# Fitting a Nanobody to a YciI Family Protein

An arginine stands on a helix of our target, a YciI family protein from Leucobacter aridicollis. Its side chain offers a positive tip to pair with and a long stem to lean on. What should a nanobody put around it?

Target sequence: MDQPAQKSNLMHILRLEYTGAESEAEPHITGHVDYLERNHARGVFLISGQTVPTEHGGVIIATGVSRREIEAISQTDPFVVAGVGRYTVTTFECGRVSSAVAL

Starting nanobody: QVQLQESGGGLVQPGGSLRLSCAASGSTISTYLLGWYRQDPGKGRELVALINSEGNTSYAGSVKGRFTISRDNAKNTVYLEMSSLKPEDTAVYYCNAFRVDDGGTEYDFWGQGTQVTVSS

Backbone model:
């Protein structure tokens, strides 16, 4: 019998895509990294990284906030403010977590 | 415009319990992401627990199952109930209130901290 899904752990996948060429984001990289670091320190961003290959953008795994709250946070990204990036957000209820991951 | 004041810290034996409170004034905190963080001298501040505006919670792995965060919006207060306390839980505990408004402005307020010491 399957173990029941854990409750109360909403998670969000933030898929960042460039609106144009990746090089157009270069002037905003320092601000973007600061945005990532602050939200990792807050505990809202758990995992983030660039796609492979990098021209397809990035991915952030987030928790601890509602869908509306994470959308608002994503709009503070300097890439979004400058119009060189945009996010698609997928929210899911974290049902099962491998014992290899500490959550 | 939000002021946060923590209370409830103190000295407790291993295995003991404490309840921290964080009272907010200046504005309501009902729309804020609320959190408890802790810090040892000379180390970085670490997340302990979060509770969002809808009441959903998340916890650091080291405290999960022992600590409970809750909010009482009517009293403009967030709580941290700590049980099964261990010496490694010794730290200054800080309350935080955070939100981003529709215009993208970040509001990020911190209390001054309350000391928790777990020692025999």

Numbering runs sequentially along each chain, without an antibody scheme. Every structure and outcome here is a computed prediction, not a laboratory measurement.

The arginine is target R42. At the start, binder D108 forms a salt bridge with it, F98 rests against it, and framework Y37 both contacts it and hydrogen-bonds to its backbone. Binder L33, in CDR1, meets target V65, while CDR2 reaches E69. Each design modifies the current lead and is judged against it.

## V100->M

Binder V100, in CDR3, sits against the target's helical A72, I73 and T76. Does V100->M compromise binding?

Result: Yes, predicted binding falls, and the lead stays. Methionine reaches the same residues, so contacts alone do not explain this. Compact, branched valine may fit with less flexibility to surrender.

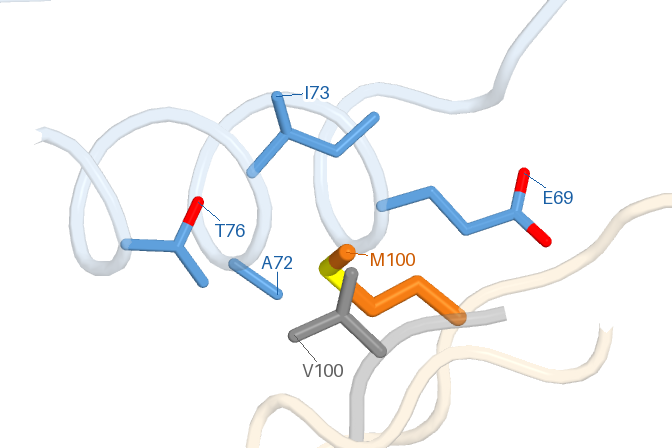
V100->M near target A72, I73 and T76, with the old side chain gray, the new one orange and target residues blue. Each close-up shows one of several predicted models, with close polar atoms joined by dashes; the text counts only contacts that most of the models share.

## N52->S and S58->L

In CDR2, N52 rests on target V65 and S58 grazes G64. Choose a label for this pair: beneficial, detrimental or neutral.

Result: Neutral in the prediction, so neither is kept. S52 retains V65 and L58 meets T63. Binder E54 also reaches target S66, and binder K64 hydrogen-bonds to the target's L103 backbone. Extra contacts need not bring an advantage.

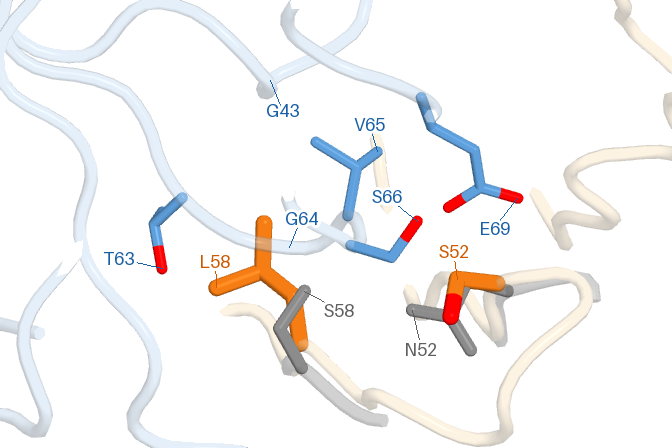
N52->S and S58->L near target T63, G64 and V65.

## N56->S and S58->T

Binder N56, also in CDR2, has no consistent partner, and S58 grazes target G64. Is this pair worth making?

Result: Probably, yes. A gain in binding is predicted, and this becomes the current lead. S56 brushes target Q6 and S8, while T58 still grazes G64. Such faint contacts explain little, and neither substitution can claim the credit alone.

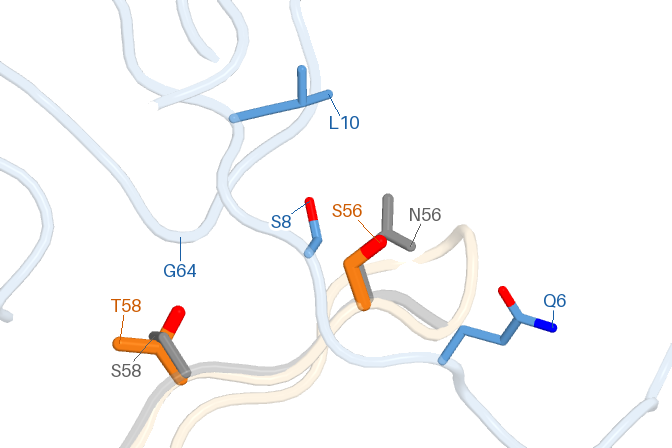
N56->S and S58->T near target Q6, S8 and G64.

## E106->I

In CDR3, E106 forms a salt bridge with target R38, and both touches and hydrogen-bonds to T76. Would you expect E106->I to help engagement?

Result: No, modelled engagement is about the same, and E106 stays. Isoleucine keeps only the nonpolar contact with T76. Perhaps the polar bonds barely repay the cost of displacing water.

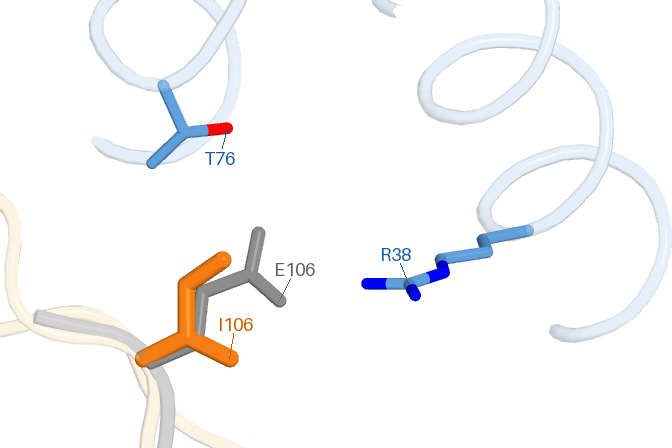
E106->I beside target R38 and T76.

## F98->L

The CDR3 ring of F98 spans target R42 and I73. Will the target be held less tightly after F98->L?

Result: Yes, less tightly in the prediction, so F98 stays. Leucine keeps R42 but misses I73, apparently too small to span them. Binder E106 gains a salt bridge with R42 and loses its hydrogen bond to T76.

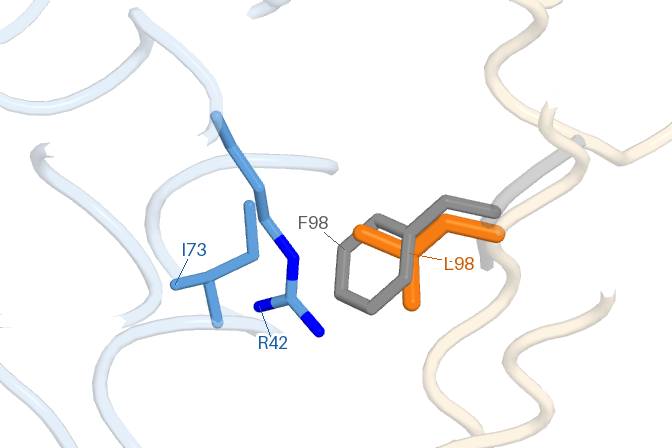
F98->L beside target R42 and I73.

## N52->T and G55->L

In the current lead's CDR2, N52 skims target G64, V65, S66 and E69, and G55 skims A5. Does this pair compromise binding?

Result: Yes, predicted binding drops sharply, and the pair is discarded. T52 rests on V65, while L55 meets Q3 and bonds backbone to backbone with Q6. Binder R19 and D72 engage target D2 and M1, respectively. These contacts with a possibly flexible terminus may be worth little, though they do not explain the loss.

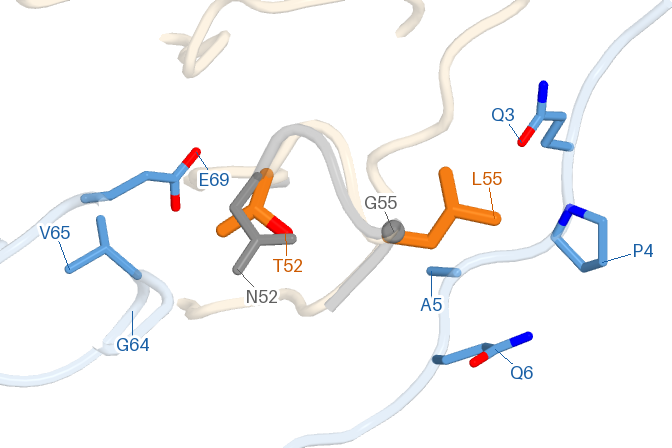
N52->T and G55->L near target Q3, Q6 and V65.

## E54->H

Binder E54, in CDR2, only brushes target S66. Is E54->H beneficial, detrimental or neutral?

Result: Strongly detrimental in the prediction, so E54 stays. Histidine grazes Q6, and binder L47 meets G43. The contacts offer no clear explanation, but glutamate's charge and reach may matter with target R68 nearby.

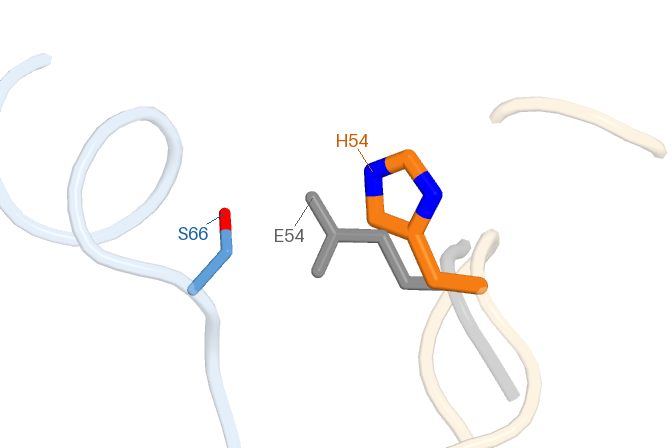
E54->H beside target S66.

## L50->V and E54->Y

At the start of CDR2, L50 lightly touches target R42, G43 and V44, while E54 brushes S66. Is this pair worth making?

Result: Probably not. The prediction is far worse, with no reliable binding arrangement, and the lead stands. Valine shortens the reach toward the target loop and tyrosine removes a charge; either could contribute.

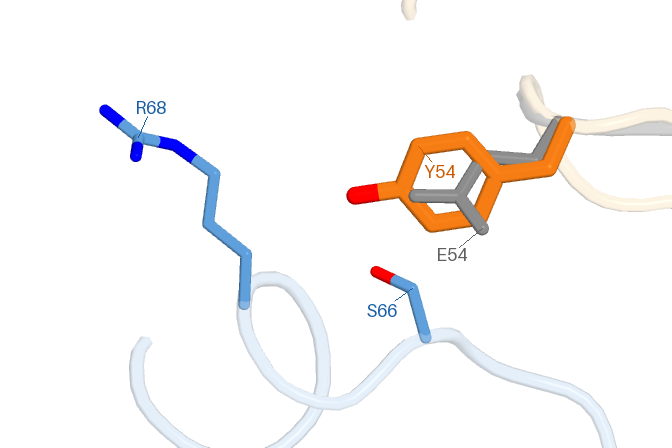
E54->Y near target S66 and R68, with the variant laid onto the earlier design's pose.

## L50->D and E106->Y

Binder L50 skims target R42 through V44, and E106 bonds to R38 and T76. Would you expect this pair to help engagement?

Result: No, it is predicted to hinder engagement severely, leaving the placement uncertain. Neither is kept. Since isoleucine was tolerated at 106, the lost salt bridge seems an insufficient cause. Tyrosine's bulk or a charge facing V44 may be responsible.

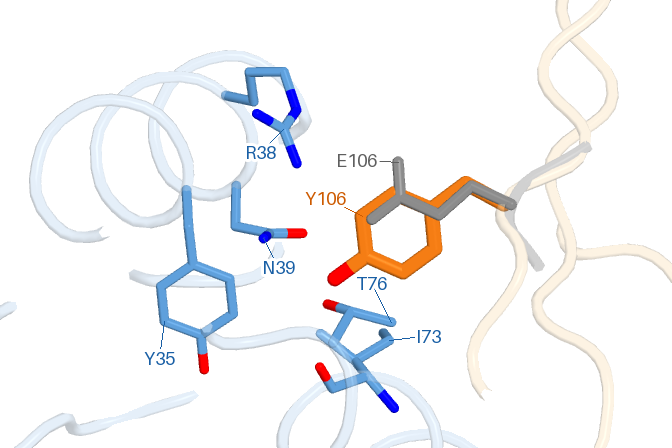
E106->Y near target R38 and T76, with the variant laid onto the earlier design's pose.

## F98->W

Binder F98 lies across target R42 and I73. Will the target be held less tightly after F98->W?

Result: Yes, predicted binding is much weaker, and F98 stays. Tryptophan touches both residues and binder N96 gains a hydrogen bond to R42, but E106 loses its bond to T76. The larger ring may crowd its neighbours.

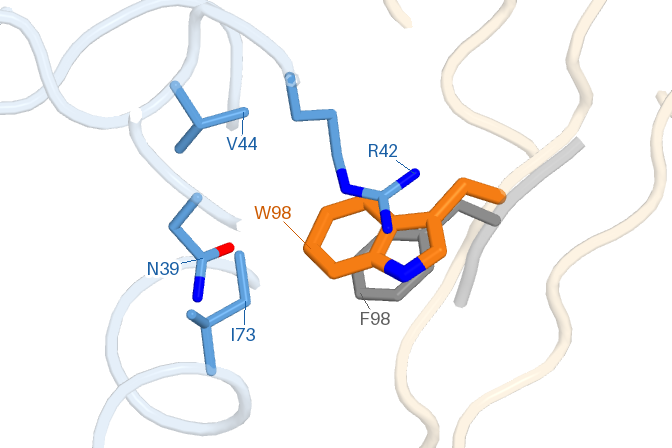
F98->W beside target R42 and I73.

## T57->Y and F98->D

In CDR2, T57 grazes target A5 and S8, while F98 covers R42 and I73. Does this pair compromise binding?

Result: Yes, severely in the prediction, which settles on no trustworthy complex. The lead stands. Aspartate might seem a natural partner for arginine, but it cannot replace a ring's nonpolar surface. Tyrosine may share the blame.

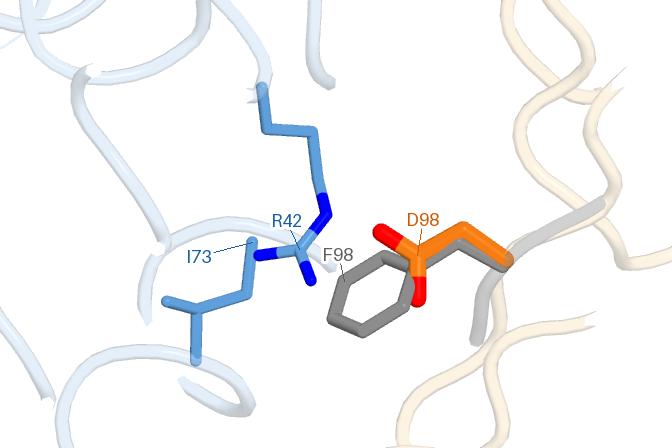
F98->D near target R42 and I73, with the variant laid onto the earlier design's pose.

## S53->K and G55->V

In CDR2, S53 hydrogen-bonds to target E69 through both backbone and side chain, and G55 skims A5. Is this pair beneficial, detrimental or neutral?

Result: Detrimental in the prediction, so neither is kept. Despite its opposite charge, K53 only grazes E69, and V55 finds no regular partner. Losing serine's short-range bonds is a plausible cause, as is losing glycine's backbone freedom.

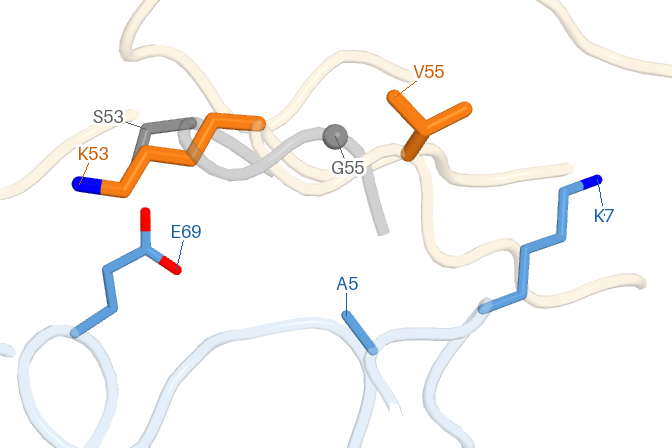
S53->K and G55->V near target A5, K7 and E69.

## F98->E and E106->D

Binder F98 contacts target R42 and I73, and E106 reaches R38 and T76. Is this pair worth making?

Result: Probably not. Predicted binding falls steeply, no dependable pose emerges, and the lead stays. Replacing the ring with a charge beside I73 is the likelier cause, although the shorter acid at 106 is not tested separately.

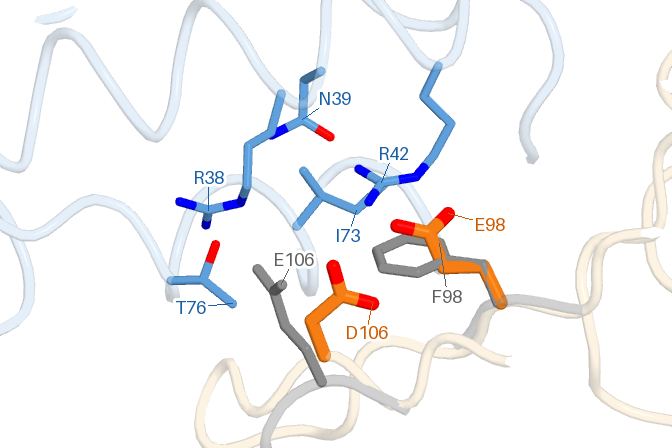
F98->E and E106->D near target R38, R42 and I73, with the variant laid onto the earlier design's pose.

## E54->D and V100->N

Binder E54 brushes target S66, and V100 nestles against A72, I73 and T76. Would you expect this pair to help engagement?

Result: No, modelled engagement is far poorer and the binder's position is unresolved. Both are dropped. Asparagine brings a polar amide to a largely nonpolar patch, while aspartate keeps the charge but shortens its reach. Either may matter.

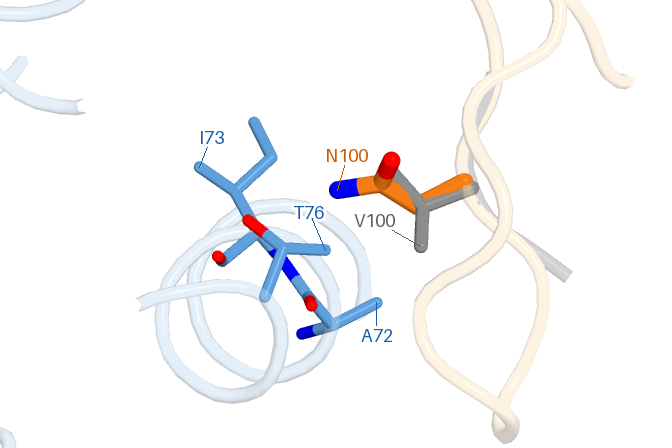
V100->N near target A72, I73 and T76, with the variant laid onto the earlier design's pose.

## L33->Y and S56->G

Binder L33 leans on target V65, and S56 brushes Q6 and S8. Will the target be held less tightly after this pair?

Result: Yes, much less tightly by prediction, so the lead stands. Y33 spreads over V44, V65, E69 and I73, and binder N52 settles against V65, while G56 has no lasting contact. Tyrosine may overfill the space, or glycine may loosen CDR2.

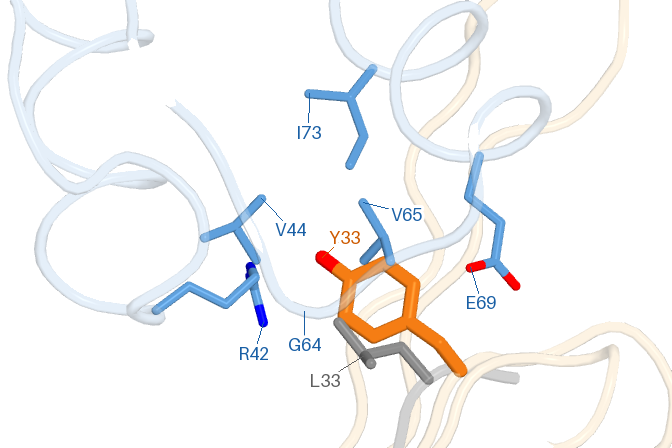
L33->Y near target V44, V65, E69 and I73.

## D108->W

Binder D108, in CDR3, forms a salt bridge with target R42. Does D108->W compromise binding?

Result: Yes, a large loss is predicted, and D108 stays. Tryptophan lies against R38 and R42, and binder L47 meets G43. These contacts apparently cannot replace the charge pairing, in contrast with the dispensable salt bridge at 106.

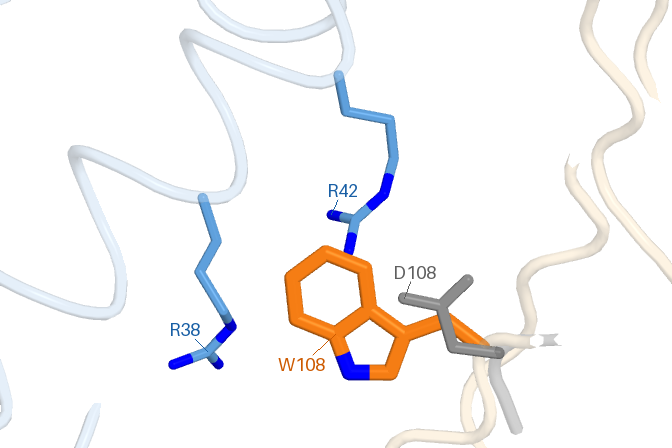
D108->W beside target R38 and R42.

## T57->D and G104->P

Binder T57 grazes target A5 and S8, while G104, in CDR3, grazes T76. Is this pair beneficial, detrimental or neutral?

Result: Beneficial in the prediction, and it becomes the current lead. P104 rests against the helix at Q75 and T76, whereas D57 has no persistent partner. Proline may add surface while stiffening the loop, but its contribution is not isolated.

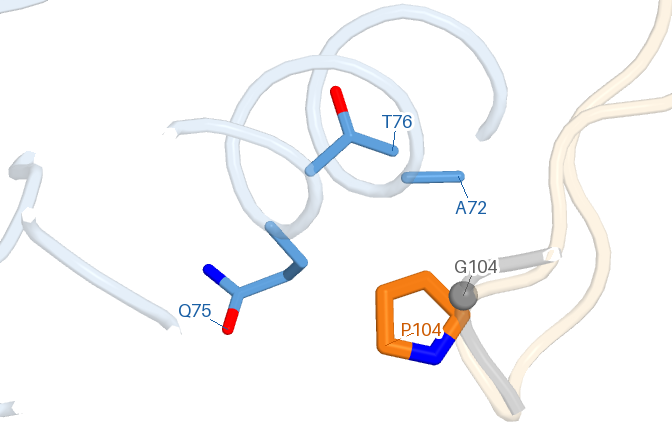
G104->P beside target A72, Q75 and T76.

## F98->L with P104 present

In the current lead, F98 still spans target R42 and I73. Is F98->L worth making here?

Result: Probably not. A large fall in binding is predicted, and F98 stays. Leucine again misses I73, and the binder moves on the target. Binder N52 and V100 pick up E69, but V100 leaves A72 and T76, and P104 leaves Q75. The ring seems to hold CDR3 in position.

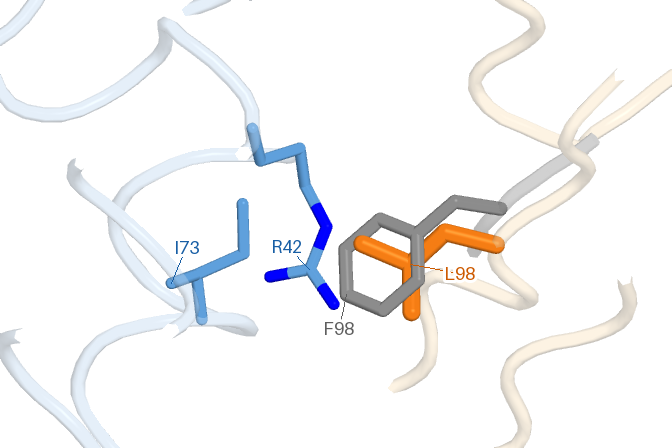
F98->L beside target R42 and I73.

## L50->F

Binder L50 only skims target R42, G43 and V44. Would you expect L50->F to help engagement?

Result: Yes, it is predicted to help, and it becomes the current lead. F50 lies against G43, V44 and G64, while binder N52 now contacts V65 and E69 and hydrogen-bonds to the latter. Glycines leave backbone exposed, and a flat ring probably fills space that leucine leaves open.

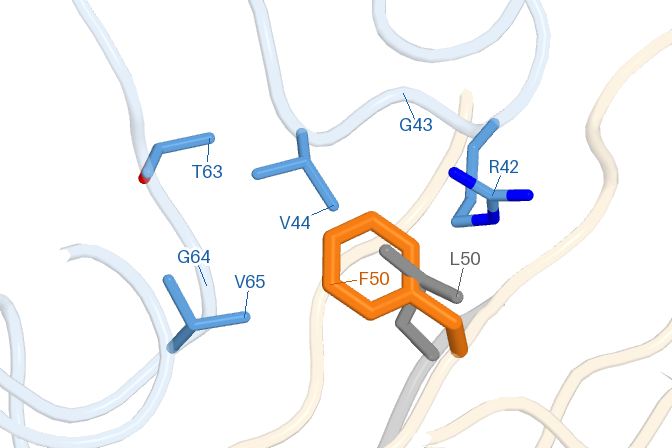
L50->F beside target G43, V44 and G64.

## What this target wants

The best design overall carries L50->F, N56->S, T57->D, S58->T and G104->P. Its predicted binding is far better than the start's, and its interface is modelled with confidence.

Final nanobody: QVQLQESGGGLVQPGGSLRLSCAASGSTISTYLLGWYRQDPGKGRELVAFINSEGSDTYAGSVKGRFTISRDNAKNTVYLEMSSLKPEDTAVYYCNAFRVDDGPTEYDFWGQGTQVTVSS

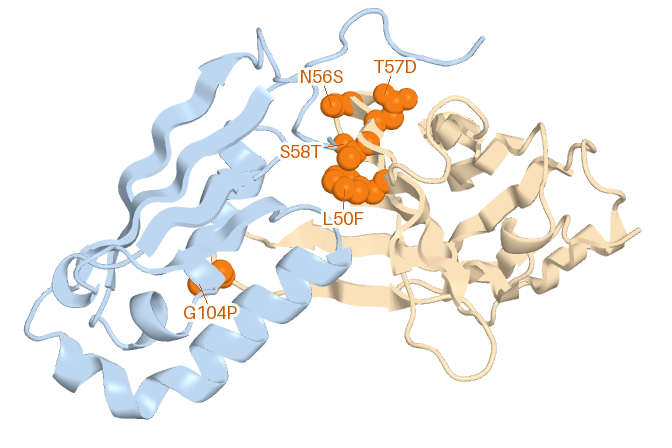
The final complex, with the target pale blue, the binder pale orange and side chains that differ from the start as orange spheres.

Around target R42, the predictions favor phenylalanine at binder 98, reaching across to I73, and aspartate at 108 for the salt bridge. Binder Y37 and L33 complete this setting. Along the helix from A72 to T76, they favor compact nonpolar side chains: valine at 100 and, tentatively, proline at 104. Position 106 accepts glutamate or isoleucine.

Over the target's G43, V44 and G64, the predictions favor phenylalanine at binder 50. Small polar residues suit the rest of this edge, with N52 and S53 bonding to target E69, and S56 to the backbone of S8.

They argue against resizing F98, lengthening V100 or trading D108 for a bulky ring. Keep E54 and G55 too, since every design that changes them fares worse, though usually alongside another substitution. Above all, avoid adding bulk merely to collect contacts: the predictions favor side chains that fit the space available.